Designing a small binder against a bacterial tetratricopeptide repeat protein

The most distinctive feature of this binding site is a tryptophan: a broad, flat, aromatic side chain on a helical surface otherwise rich in lysine, arginine, glutamate and asparagine. A binder here has to deal with both characters, the greasy ring and the charged, polar groups around it. The target is a tetratricopeptide repeat protein from Flavobacteriaceae, a family built from repeated helices that often serve as docking surfaces for other proteins. Both the structures and the binding outcomes described here were computed, and none has been tested at the bench.

The target sequence: MFKLLFGSNLPIPKRKDNLSDNRSKNYSELKQKTQELKTQNKKWEEDSRKLISFRNKGSELEKKKQFQEAIKVYLESIKFGEEETNRLHIYTYSHNIERVIILYSKTKQFDLLKEFLKKYIEKYPEYNKIGKWYERLSKLEKKKYWLQ

The 77-residue starting binder: MKIIKVTQGNKIVTLTVDEEKGTVTIERIDYELNSPRPSEVDYSGVDLTPEELNELIVELLEINGIKGFRDYKDFSQ

The predicted pose of the binder on its target:
């Protein structure tokens, strides 16, 4: 504080006006960023709850043993999560990916399962359970070799 | 660098305040909905007073679902 008194003879720089203008602009940009975060989080929460709704519908169809309809619902949910406007984190719909894998196996749709595994291994190489997908794919390829 | 970690219900929100850079990094864990991607707010172009920075921190906590805050110092770990 008292160090400011040593420069009391200096003219007030015009920088104060520029600083005031820049601060007002910068503060407005800061508030715009926080509003964008608020909007993004609200949309993320709404979309995530929609995926939970898809999961519940798929589960209900599985309980009724309507497996092809369940696969369709889970595939639609994954597409919803992956849409450019939504771009949800894989963990919001990874359960549904796993259900498709299980249901393709249960319904003996092994060609579809193989292609599905290849697609999602390539798309999500950093998925924390990706080793399980590689293992399933390896087993499918051994069966094909064995049957030939 | 200051870390503010708040747990409320099913949510854990961690704010990492780097006063030297003028940034706040936000990480949220929501056990029901999974986590969004981390985000960052750059306030370096604004000379925030300590009171204004506290208001920003409270706002960011509220945006991420942590409510009822008065003073962010109570949330430091």
């Amino acid at each position: 504080m008292f160090k400011l008194l040593f420069g009391s003879n200096l003219p007030i720089p015009k920088r104060k006006d520029n600083l005031s203008d820049n601060r007002s602009k910068n503060y407005s940009e800061l508030k715009q960023k926080t509003q964008e975060l608020k909007t993004q989080n609200k949309k993320w929460e709404e979309d995530s709850r929609k995926l939970i709704s898809f999961r519940n519908k798929g589960s209900e169809l599985e309980k009724k043993k309507q497996f092809q309809e369940a696969i369709k619902v889970y595939l639609e949910s994954i597409k919803f999560g992956e849409e450019e406007t939504n771009r949800l984190h894989i963990y919001t719909y990874s359960h549904n990916i796993e259900r498709v894998i299980i249901l393709y196996s249960k319904t003996k749709q092994f060609d579809l399962l193989k292609e599905f595994l290849k697609k999602y291994i390539e798309k999500y190489p950093e998925y924390n359970k990706i080793g399980k997908w590689y293992e399933r794919l390896s087993k499918l390829e051994k069966k094909k070799y064995w049957l030939q | 660098m200051k870390i503010i970690k708040v747990t409320q219900g099913n949510k854990i929100v961690t704010l990492t305040v780097d006063e030297e850079k003028g940034t706040v990094t936000i990480e949220r864990i929501d056990y029901e909905l999974n986590s969004p991607r981390p985000s960052e707010v750059d306030y370096s172009g604004v000379d925030l007073t300590p009171e204004e920075l506290n208001e920003l921190i409270v706002e960011l906590l509220e945006i991420n679902g942590i409510k009822g805050f008065r003073d962010y110092k109570d949330f430091s770990q």

The tryptophan is the target's Trp44. In the starting model, the binder's Arg28 and Leu33 packed against it, and Arg28 also formed a salt bridge with the target's Glu45. At one edge of the site lay the target's His89, Tyr91 and Thr92. Farther along the helices, the binder's Glu59 paired with the target's Lys31, and its Ile63 sat among Thr34, Leu37, Lys38 and Asn41. Each design below was compared with the best sequence so far, called the parent sequence.

The first design made four swaps in the binder: lysine in place of Pro36, alanine in place of Ser39, alanine in place of Glu40, and isoleucine in place of Glu59. Pro36 had no lasting contact with the target, while Ser39 and Glu40 only grazed Leu37 and Lys33. Glu59 did more, with a salt bridge to Lys31 and a hydrogen bond to Thr34. With the four swaps together, binding was predicted to decrease sharply relative to the parent sequence. The model found no dependable arrangement of the two proteins. Isoleucine has no charge to offer Lys31, which may have contributed, but the swaps were not separated. The parent sequence stayed as it was.

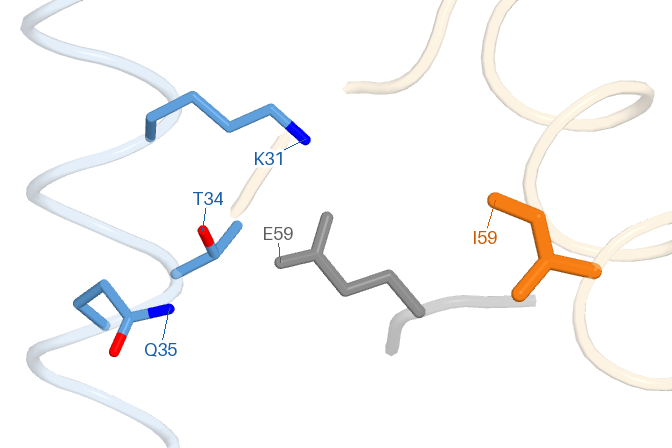
Isoleucine (orange) in place of the binder's Glu59 (gray), laid onto the earlier design's pose, with the target's Lys31, Thr34 and Gln35 in blue. Only one of the repeated predictions is pictured each time, with dashes for its possible hydrogen bonds; a bond that most other predictions lack is treated as absent in the text.

The second design made one swap, leucine in place of the binder's Pro36, which had no lasting contact with the target. This variant was predicted to be a stronger binder than the parent sequence. Leu36 now packed on the target's His89, and the neighboring binder residue Ser35 also packed on Thr92. A likely reason is that leucine offered a larger greasy surface at this edge of the site. The swap was carried forward.

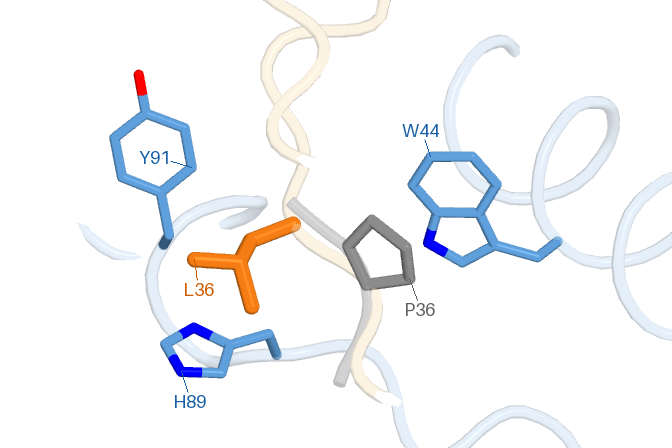
Leucine in place of the binder's Pro36, with the target's Trp44, His89 and Tyr91.

The third design put valine in place of Leu36, tyrosine in place of Arg37, tyrosine in place of Glu55 and phenylalanine in place of Leu60. In the parent, Leu36 packed on His89, and Arg37 packed on Gln40 and Trp44 while hydrogen bonding to Gln40. Glu55 and Leu60 had only marginal contacts. Against the target, this form was predicted to perform far worse than the parent sequence. Tyr37 kept Trp44 and reached Asn41 but lost Gln40, Phe60 packed on Leu37, and Val36 made only slight contact with Trp44 and His89. Valine's smaller side chain may have filled the His89 edge less well, though four changes came at once. The design was set aside.

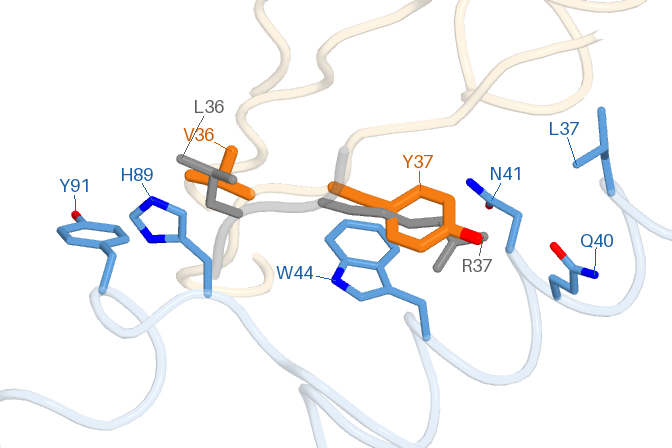
Tyrosine in place of the binder's Arg37 and valine in place of its Leu36, with the target's Leu37, Gln40, Asn41, Trp44, His89 and Tyr91.

The fourth design combined phenylalanine in place of Tyr31, threonine in place of Ser35, arginine in place of Leu36 and proline in place of Arg37. Tyr31 barely met the target's Tyr91. Ser35 was busier, hydrogen bonding to Trp44, Ser48 and Thr92, while Leu36 and Arg37 held His89 and the Gln40–Trp44 area. Binding-wise, the variant was predicted to be impaired. The binder shifted on the target. Arg36 gained a hydrogen bond to Asn41 and packed there and on Trp44, but Thr35 kept only a faint contact with Trp44 and Pro37 had none. Proline cannot replace arginine's side-chain hydrogen bond, which probably hurt. The parent sequence was kept.

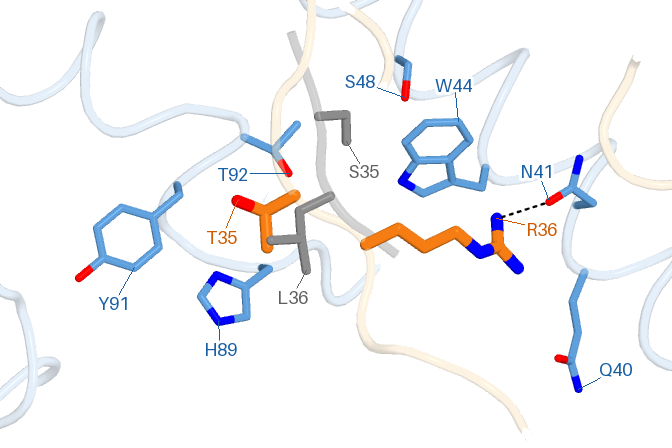
Arginine in place of the binder's Leu36 and threonine in place of its Ser35, with the target's Gln40, Asn41, Trp44, Ser48, His89, Tyr91 and Thr92.

The fifth design placed glutamate at Leu33, methionine at Leu36, methionine at Val41 and glutamine at Asp47. Leu33 had packed on the target's Trp44, Glu45 and Arg49, and Leu36 on His89. Val41 was a marginal neighbor of Leu30 and Leu37, while Asp47 used its backbone to hydrogen bond to Arg23. With these swaps, binding was expected to decrease greatly relative to the parent sequence. No reliable docked arrangement emerged. Glutamate at position 33 would bring negative charge toward the target's Glu45, a plausible problem, but the swaps cannot be told apart. None was carried forward.

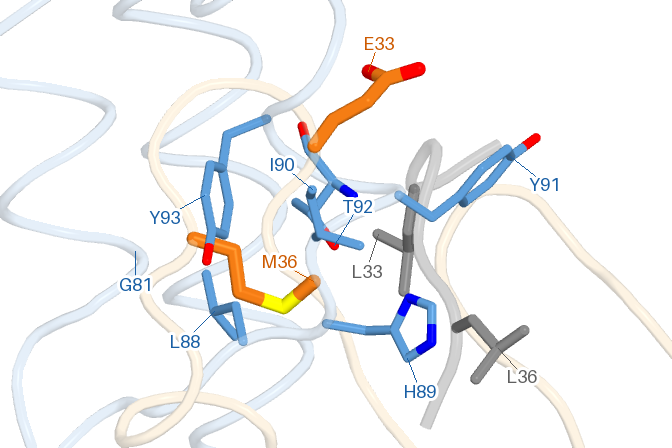
Glutamate in place of the binder's Leu33 and methionine in place of its Leu36, laid onto the earlier design's pose, with the target's Gly81, Leu88, His89, Ile90, Tyr91, Thr92 and Tyr93.

The sixth design used glutamate in place of Asn34, histidine in place of Ser35, asparagine in place of Val46 and tryptophan in place of Ile63. Asn34 lightly touched the target's Arg55, Tyr91 and Thr92, and Ser35 held its hydrogen bonds to Trp44, Ser48 and Thr92. Val46 packed on Arg23, Asn26 and Tyr27, and Ile63 on Thr34, Lys38 and Asn41. The variant was predicted to be a much weaker binder than the parent sequence, with no trustworthy placement on the target. Tryptophan is far bulkier than isoleucine and may not have fitted, but the other three swaps could equally be responsible. The parent sequence remained.

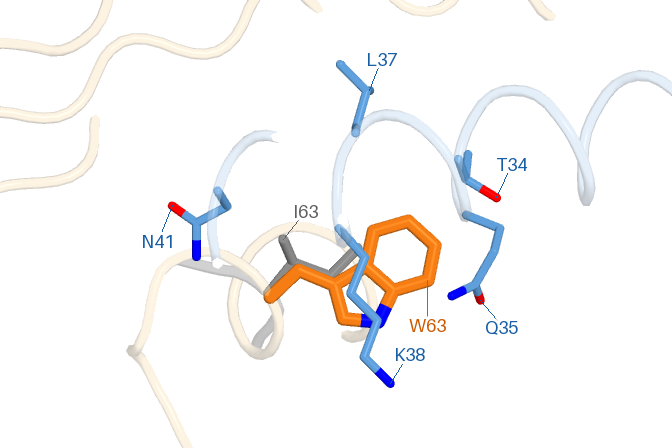
Tryptophan in place of the binder's Ile63, with the target's Thr34, Gln35, Leu37, Lys38 and Asn41.

The seventh design changed Arg28 to glutamate, Gly45 to alanine, Glu59 to lysine and Ile63 to methionine. Arg28 packed on Trp44 and paired with Glu45, Gly45 made a backbone hydrogen bond to Asn26, Glu59 paired with Lys31 and hydrogen bonded to Thr34, and Ile63 packed on Thr34, Lys38 and Asn41. Against the target, this form was predicted to perform far worse than the parent sequence, and the model could not settle on a pose. Two swaps reversed charge, setting glutamate near the target's Glu45 and lysine near its Lys31, so repulsion is a reasonable suspect. Nothing was carried forward.

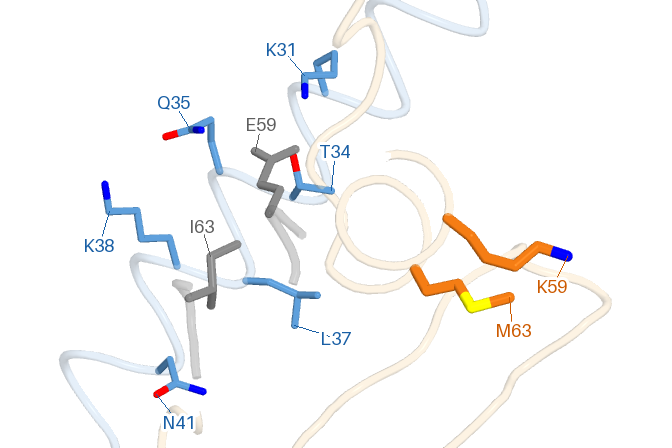
Methionine in place of the binder's Ile63 and lysine in place of its Glu59, laid onto the earlier design's pose, with the target's Lys31, Thr34, Gln35, Leu37, Lys38 and Asn41.

The eighth design made a single swap, leucine in place of the binder's Ile29, which had no lasting contact with the target. Binding-wise, this variant was predicted to be impaired. Leu29 made no lasting contact either, but its surroundings changed. Ser35 lost its packing on Trp44 and all its contact with Thr92, while Asn34 gained a hydrogen bond to the backbone of Tyr91 and Leu36 packed on Trp44. The lost Ser35 contacts may account for the drop, though the swap's effect was indirect. Ile29 was retained.

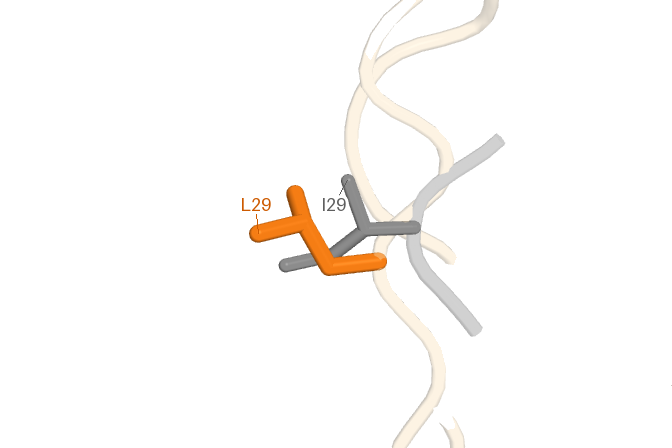
Leucine in place of the binder's Ile29, with no target residue close enough to be drawn.

The ninth design put asparagine in place of Ser35, valine in place of Leu36, glutamine in place of Ser39 and methionine in place of Leu60. Ser35 had its three hydrogen bonds, Leu36 packed on His89, and Ser39 and Leu60 were peripheral. With these swaps, binding was expected to decrease relative to the parent sequence. The pose shifted. Asn35 still packed on Trp44 and Thr92 but hydrogen bonded only to Ser48, and Val36 packed on Tyr91 instead of His89. Gln39 gained Leu37 and a hydrogen bond to Asn41, whereas Arg37 no longer packed on Gln40. With gains and losses mixed, the contacts don't single out a cause. The parent sequence stood.

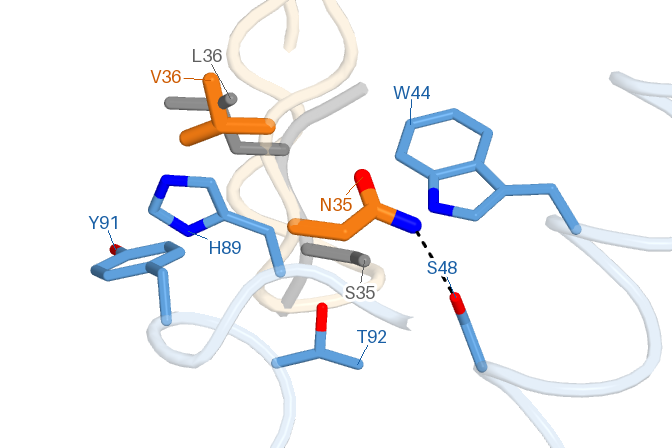
Asparagine in place of the binder's Ser35 and valine in place of its Leu36, with the target's Trp44, Ser48, His89, Tyr91 and Thr92.

The tenth design combined glutamine in place of Thr25, isoleucine in place of Arg28, leucine in place of Ile29 and proline in place of Asp47. Thr25 and Ile29 had no lasting contacts, Arg28 packed on Trp44 and paired with Glu45, and Asp47 made its backbone hydrogen bond to Arg23. The variant was predicted to be a stronger binder than the parent sequence. Ile28 gave up the salt bridge but kept Trp44, Leu29 now packed on Tyr91, and Pro47 preserved the backbone bond. Greasy side chains beside the two aromatic residues may have helped, but the credit belongs to the group. All four swaps were carried forward.

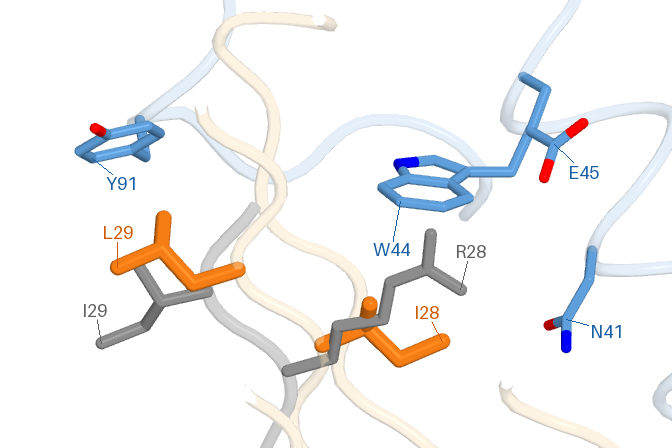
Isoleucine in place of the binder's Arg28 and leucine in place of its Ile29, with the target's Asn41, Trp44, Glu45 and Tyr91.

The eleventh design introduced threonine at Asn34, asparagine at Arg37, alanine at Pro38 and proline at Tyr43. Asn34 was a light contact, Arg37 hydrogen bonded to Gln40 and Asn41 and packed on both and on Trp44, Pro38 packed on His89, and Tyr43 on Leu30. Against the target, this form was predicted to perform far worse than the parent sequence. Asn37 kept Trp44 and the bond to Asn41 but lost Gln40, and Ala38 lost His89. Thr34 packed on Tyr91, and Pro43 still met Leu30. Asparagine is shorter than arginine, which may explain the narrower reach. The swaps were dropped.

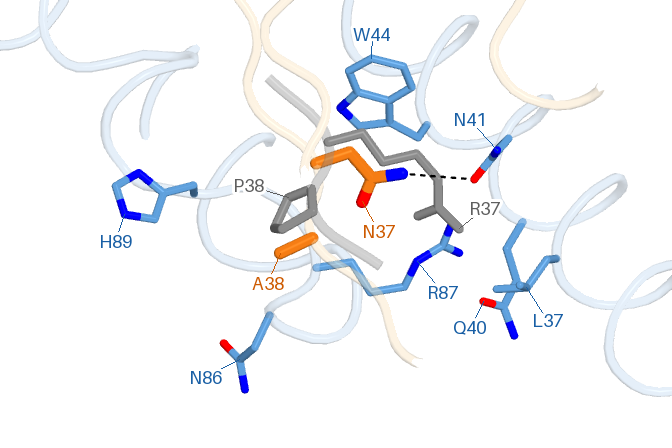
Asparagine in place of the binder's Arg37 and alanine in place of its Pro38, with the target's Leu37, Gln40, Asn41, Trp44, Asn86, Arg87 and His89.

The twelfth design made one swap, tryptophan in place of Leu36, which by now packed on both His89 and Tyr91. Binding-wise, the variant was predicted to be impaired. Trp36 kept His89 but lost Tyr91, and the binder's Pro38 lost its own packing on His89. The larger ring probably crowded its neighbor. Leu36 stayed.

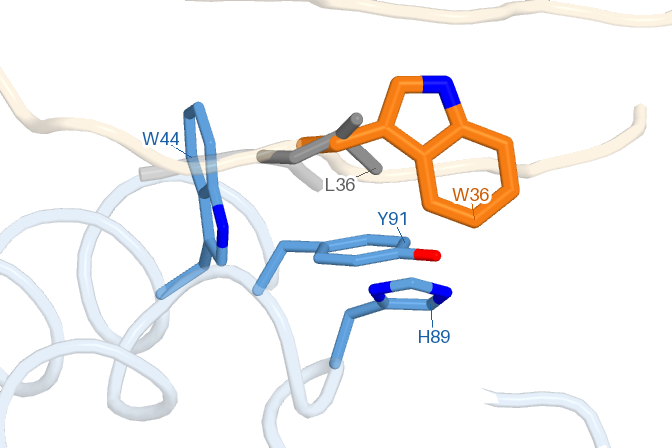
Tryptophan in place of the binder's Leu36, with the target's Trp44, His89 and Tyr91.

The thirteenth design also made one swap, methionine in place of Pro47, whose backbone hydrogen bonded to the target's Arg23. With it, binding was expected to decrease greatly relative to the parent sequence, and no dependable pose was found. Since the known contact came from the backbone, proline's stiffness may have helped hold the loop in shape, something flexible methionine would not do. Pro47 was kept.

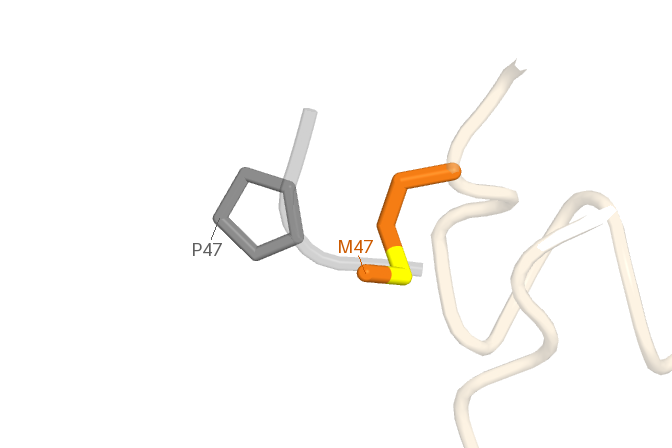
Methionine in place of the binder's Pro47, laid onto the earlier design's pose, with no target residue close enough to be drawn.

The fourteenth design put tyrosine in place of Leu33, histidine in place of Pro38, glycine in place of Glu55 and alanine in place of Leu56. Leu33 packed on the target's Trp44, Glu45, Ser48 and Arg49, and Pro38 on His89, while Glu55 had no lasting contact and Leu56 only brushed Thr34. The variant was predicted to be a much weaker binder than the parent sequence, again without a convincing pose. Tyrosine is bulkier than leucine and may have fitted poorly, but the group hides which swap mattered. The parent sequence was unchanged.

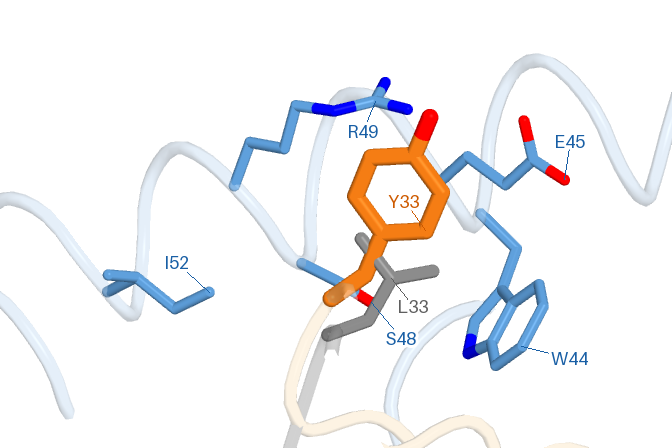
Tyrosine in place of the binder's Leu33, laid onto the earlier design's pose, with the target's Trp44, Glu45, Ser48, Arg49 and Ile52.

The fifteenth design tested glutamine in place of Leu56 alone, where leucine only brushed the target's Thr34. Against the target, this form was predicted to perform about on a par with the parent sequence. Gln56 gained hydrogen bonds to Lys31 and Thr34, yet these brought no clear benefit, perhaps because polar groups must give up contact with water to form them. The swap was not carried forward.

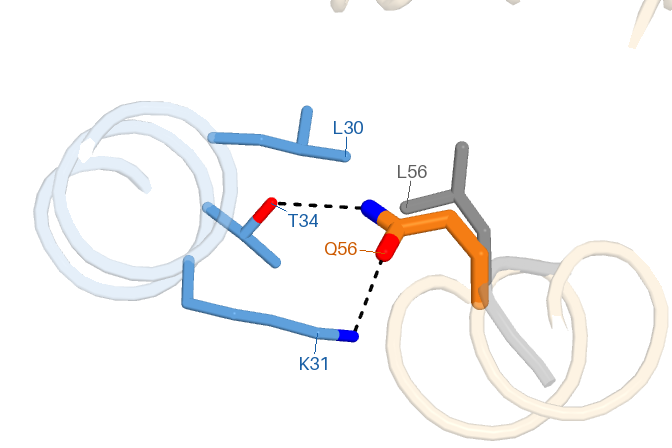
Glutamine in place of the binder's Leu56, with the target's Leu30, Lys31 and Thr34.

The sixteenth design combined tyrosine in place of Ile28, isoleucine in place of Leu29, arginine in place of Leu36 and glutamine in place of Glu59. Ile28 packed on Trp44, Leu29 on Tyr91, and Leu36 on His89 and Tyr91, while Glu59 paired with Lys31, hydrogen bonded to Gln35 and packed on Thr34. Binding-wise, the variant was predicted to be severely impaired. Tyr28 kept Trp44, but Ile29 lost Tyr91 and Arg36 made only faint contacts. Gln59 kept only Thr34. Having no charge, glutamine could not maintain the salt bridge, one likely part of the loss. The parent sequence was retained.

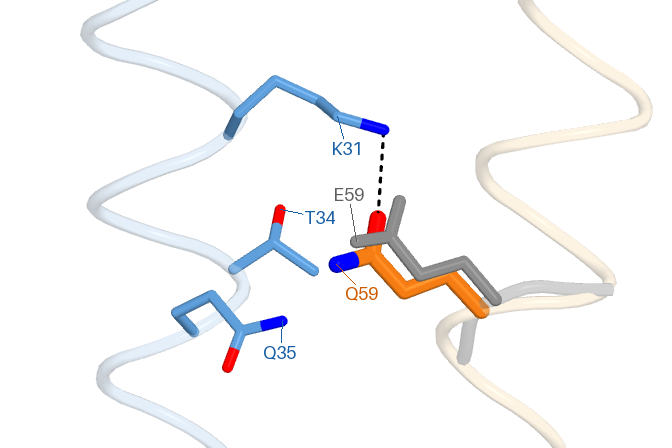
Glutamine in place of the binder's Glu59, with the target's Lys31, Thr34 and Gln35.

The seventeenth design used lysine in place of Leu29, valine in place of Leu33, tryptophan in place of Glu52 and threonine in place of Leu60. Leu29 packed on Tyr91, Leu33 on Trp44, Glu45, Ser48 and Arg49, and Leu60 on Thr34, while Glu52 paired with Arg23 and packed on Tyr27. With these swaps, binding was expected to decrease greatly relative to the parent sequence, and the model gave no dependable pose. Tryptophan cannot supply the negative charge that met Arg23, a probable contributor among four. None was adopted.

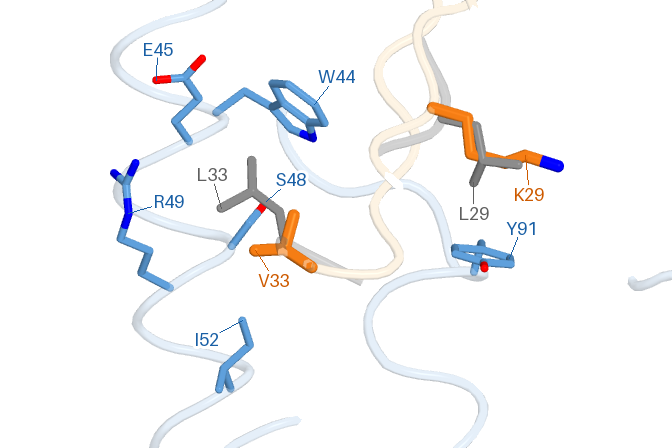
Valine in place of the binder's Leu33 and lysine in place of its Leu29, laid onto the earlier design's pose, with the target's Trp44, Glu45, Ser48, Arg49, Ile52 and Tyr91.

That was the last trial, so the tenth design finished as the overall best, with predicted binding far better than the starting sequence. It differs from the start by glutamine at position 25, isoleucine at 28, leucine at 29 and 36, and proline at 47.

The best binder sequence: MKIIKVTQGNKIVTLTVDEEKGTVQIEILDYELNSLRPSEVDYSGVPLTPEELNELIVELLEINGIKGFRDYKDFSQ

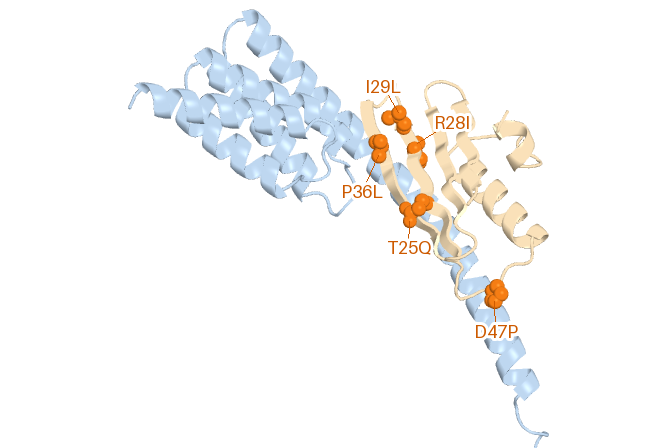
The whole final complex, with the target in pale blue, the binder in pale orange, and the side chains that differ from the start as orange spheres.

What this target seems to want is a greasy strip bordered by well-matched polar contacts. The clearest lesson is at binder position 36, beside the target's His89 and Tyr91. The predictions favor leucine there: it beat proline and tryptophan in single swaps, and valine, arginine, methionine and lysine appeared only in groups that did worse. Next to Trp44, isoleucine at 28 and leucine at 33 belong to the best design, though neither was tested alone. Leucine at 29 depends on its surroundings, since it hurt by itself before joining the group that improved.

Around that strip, the predictions favor keeping small, polar Ser35 for its hydrogen bonds to Trp44, Ser48 and Thr92, and long, charged Arg37 for Gln40 and Asn41. Glutamates at 52 and 59 suit the target's Arg23 and Lys31, and greasy Ile63 suits the surface around Leu37. Every replacement at these positions fell in a group that did worse, so the support is consistent but indirect. At 47, proline is clearly preferred to methionine, while position 56 tolerates either leucine or glutamine. The things to avoid are losing or reversing the charges that face Arg23 and Lys31, placing negative charge near Glu45, putting an oversized ring at 36, and assuming that an extra hydrogen bond will improve binding.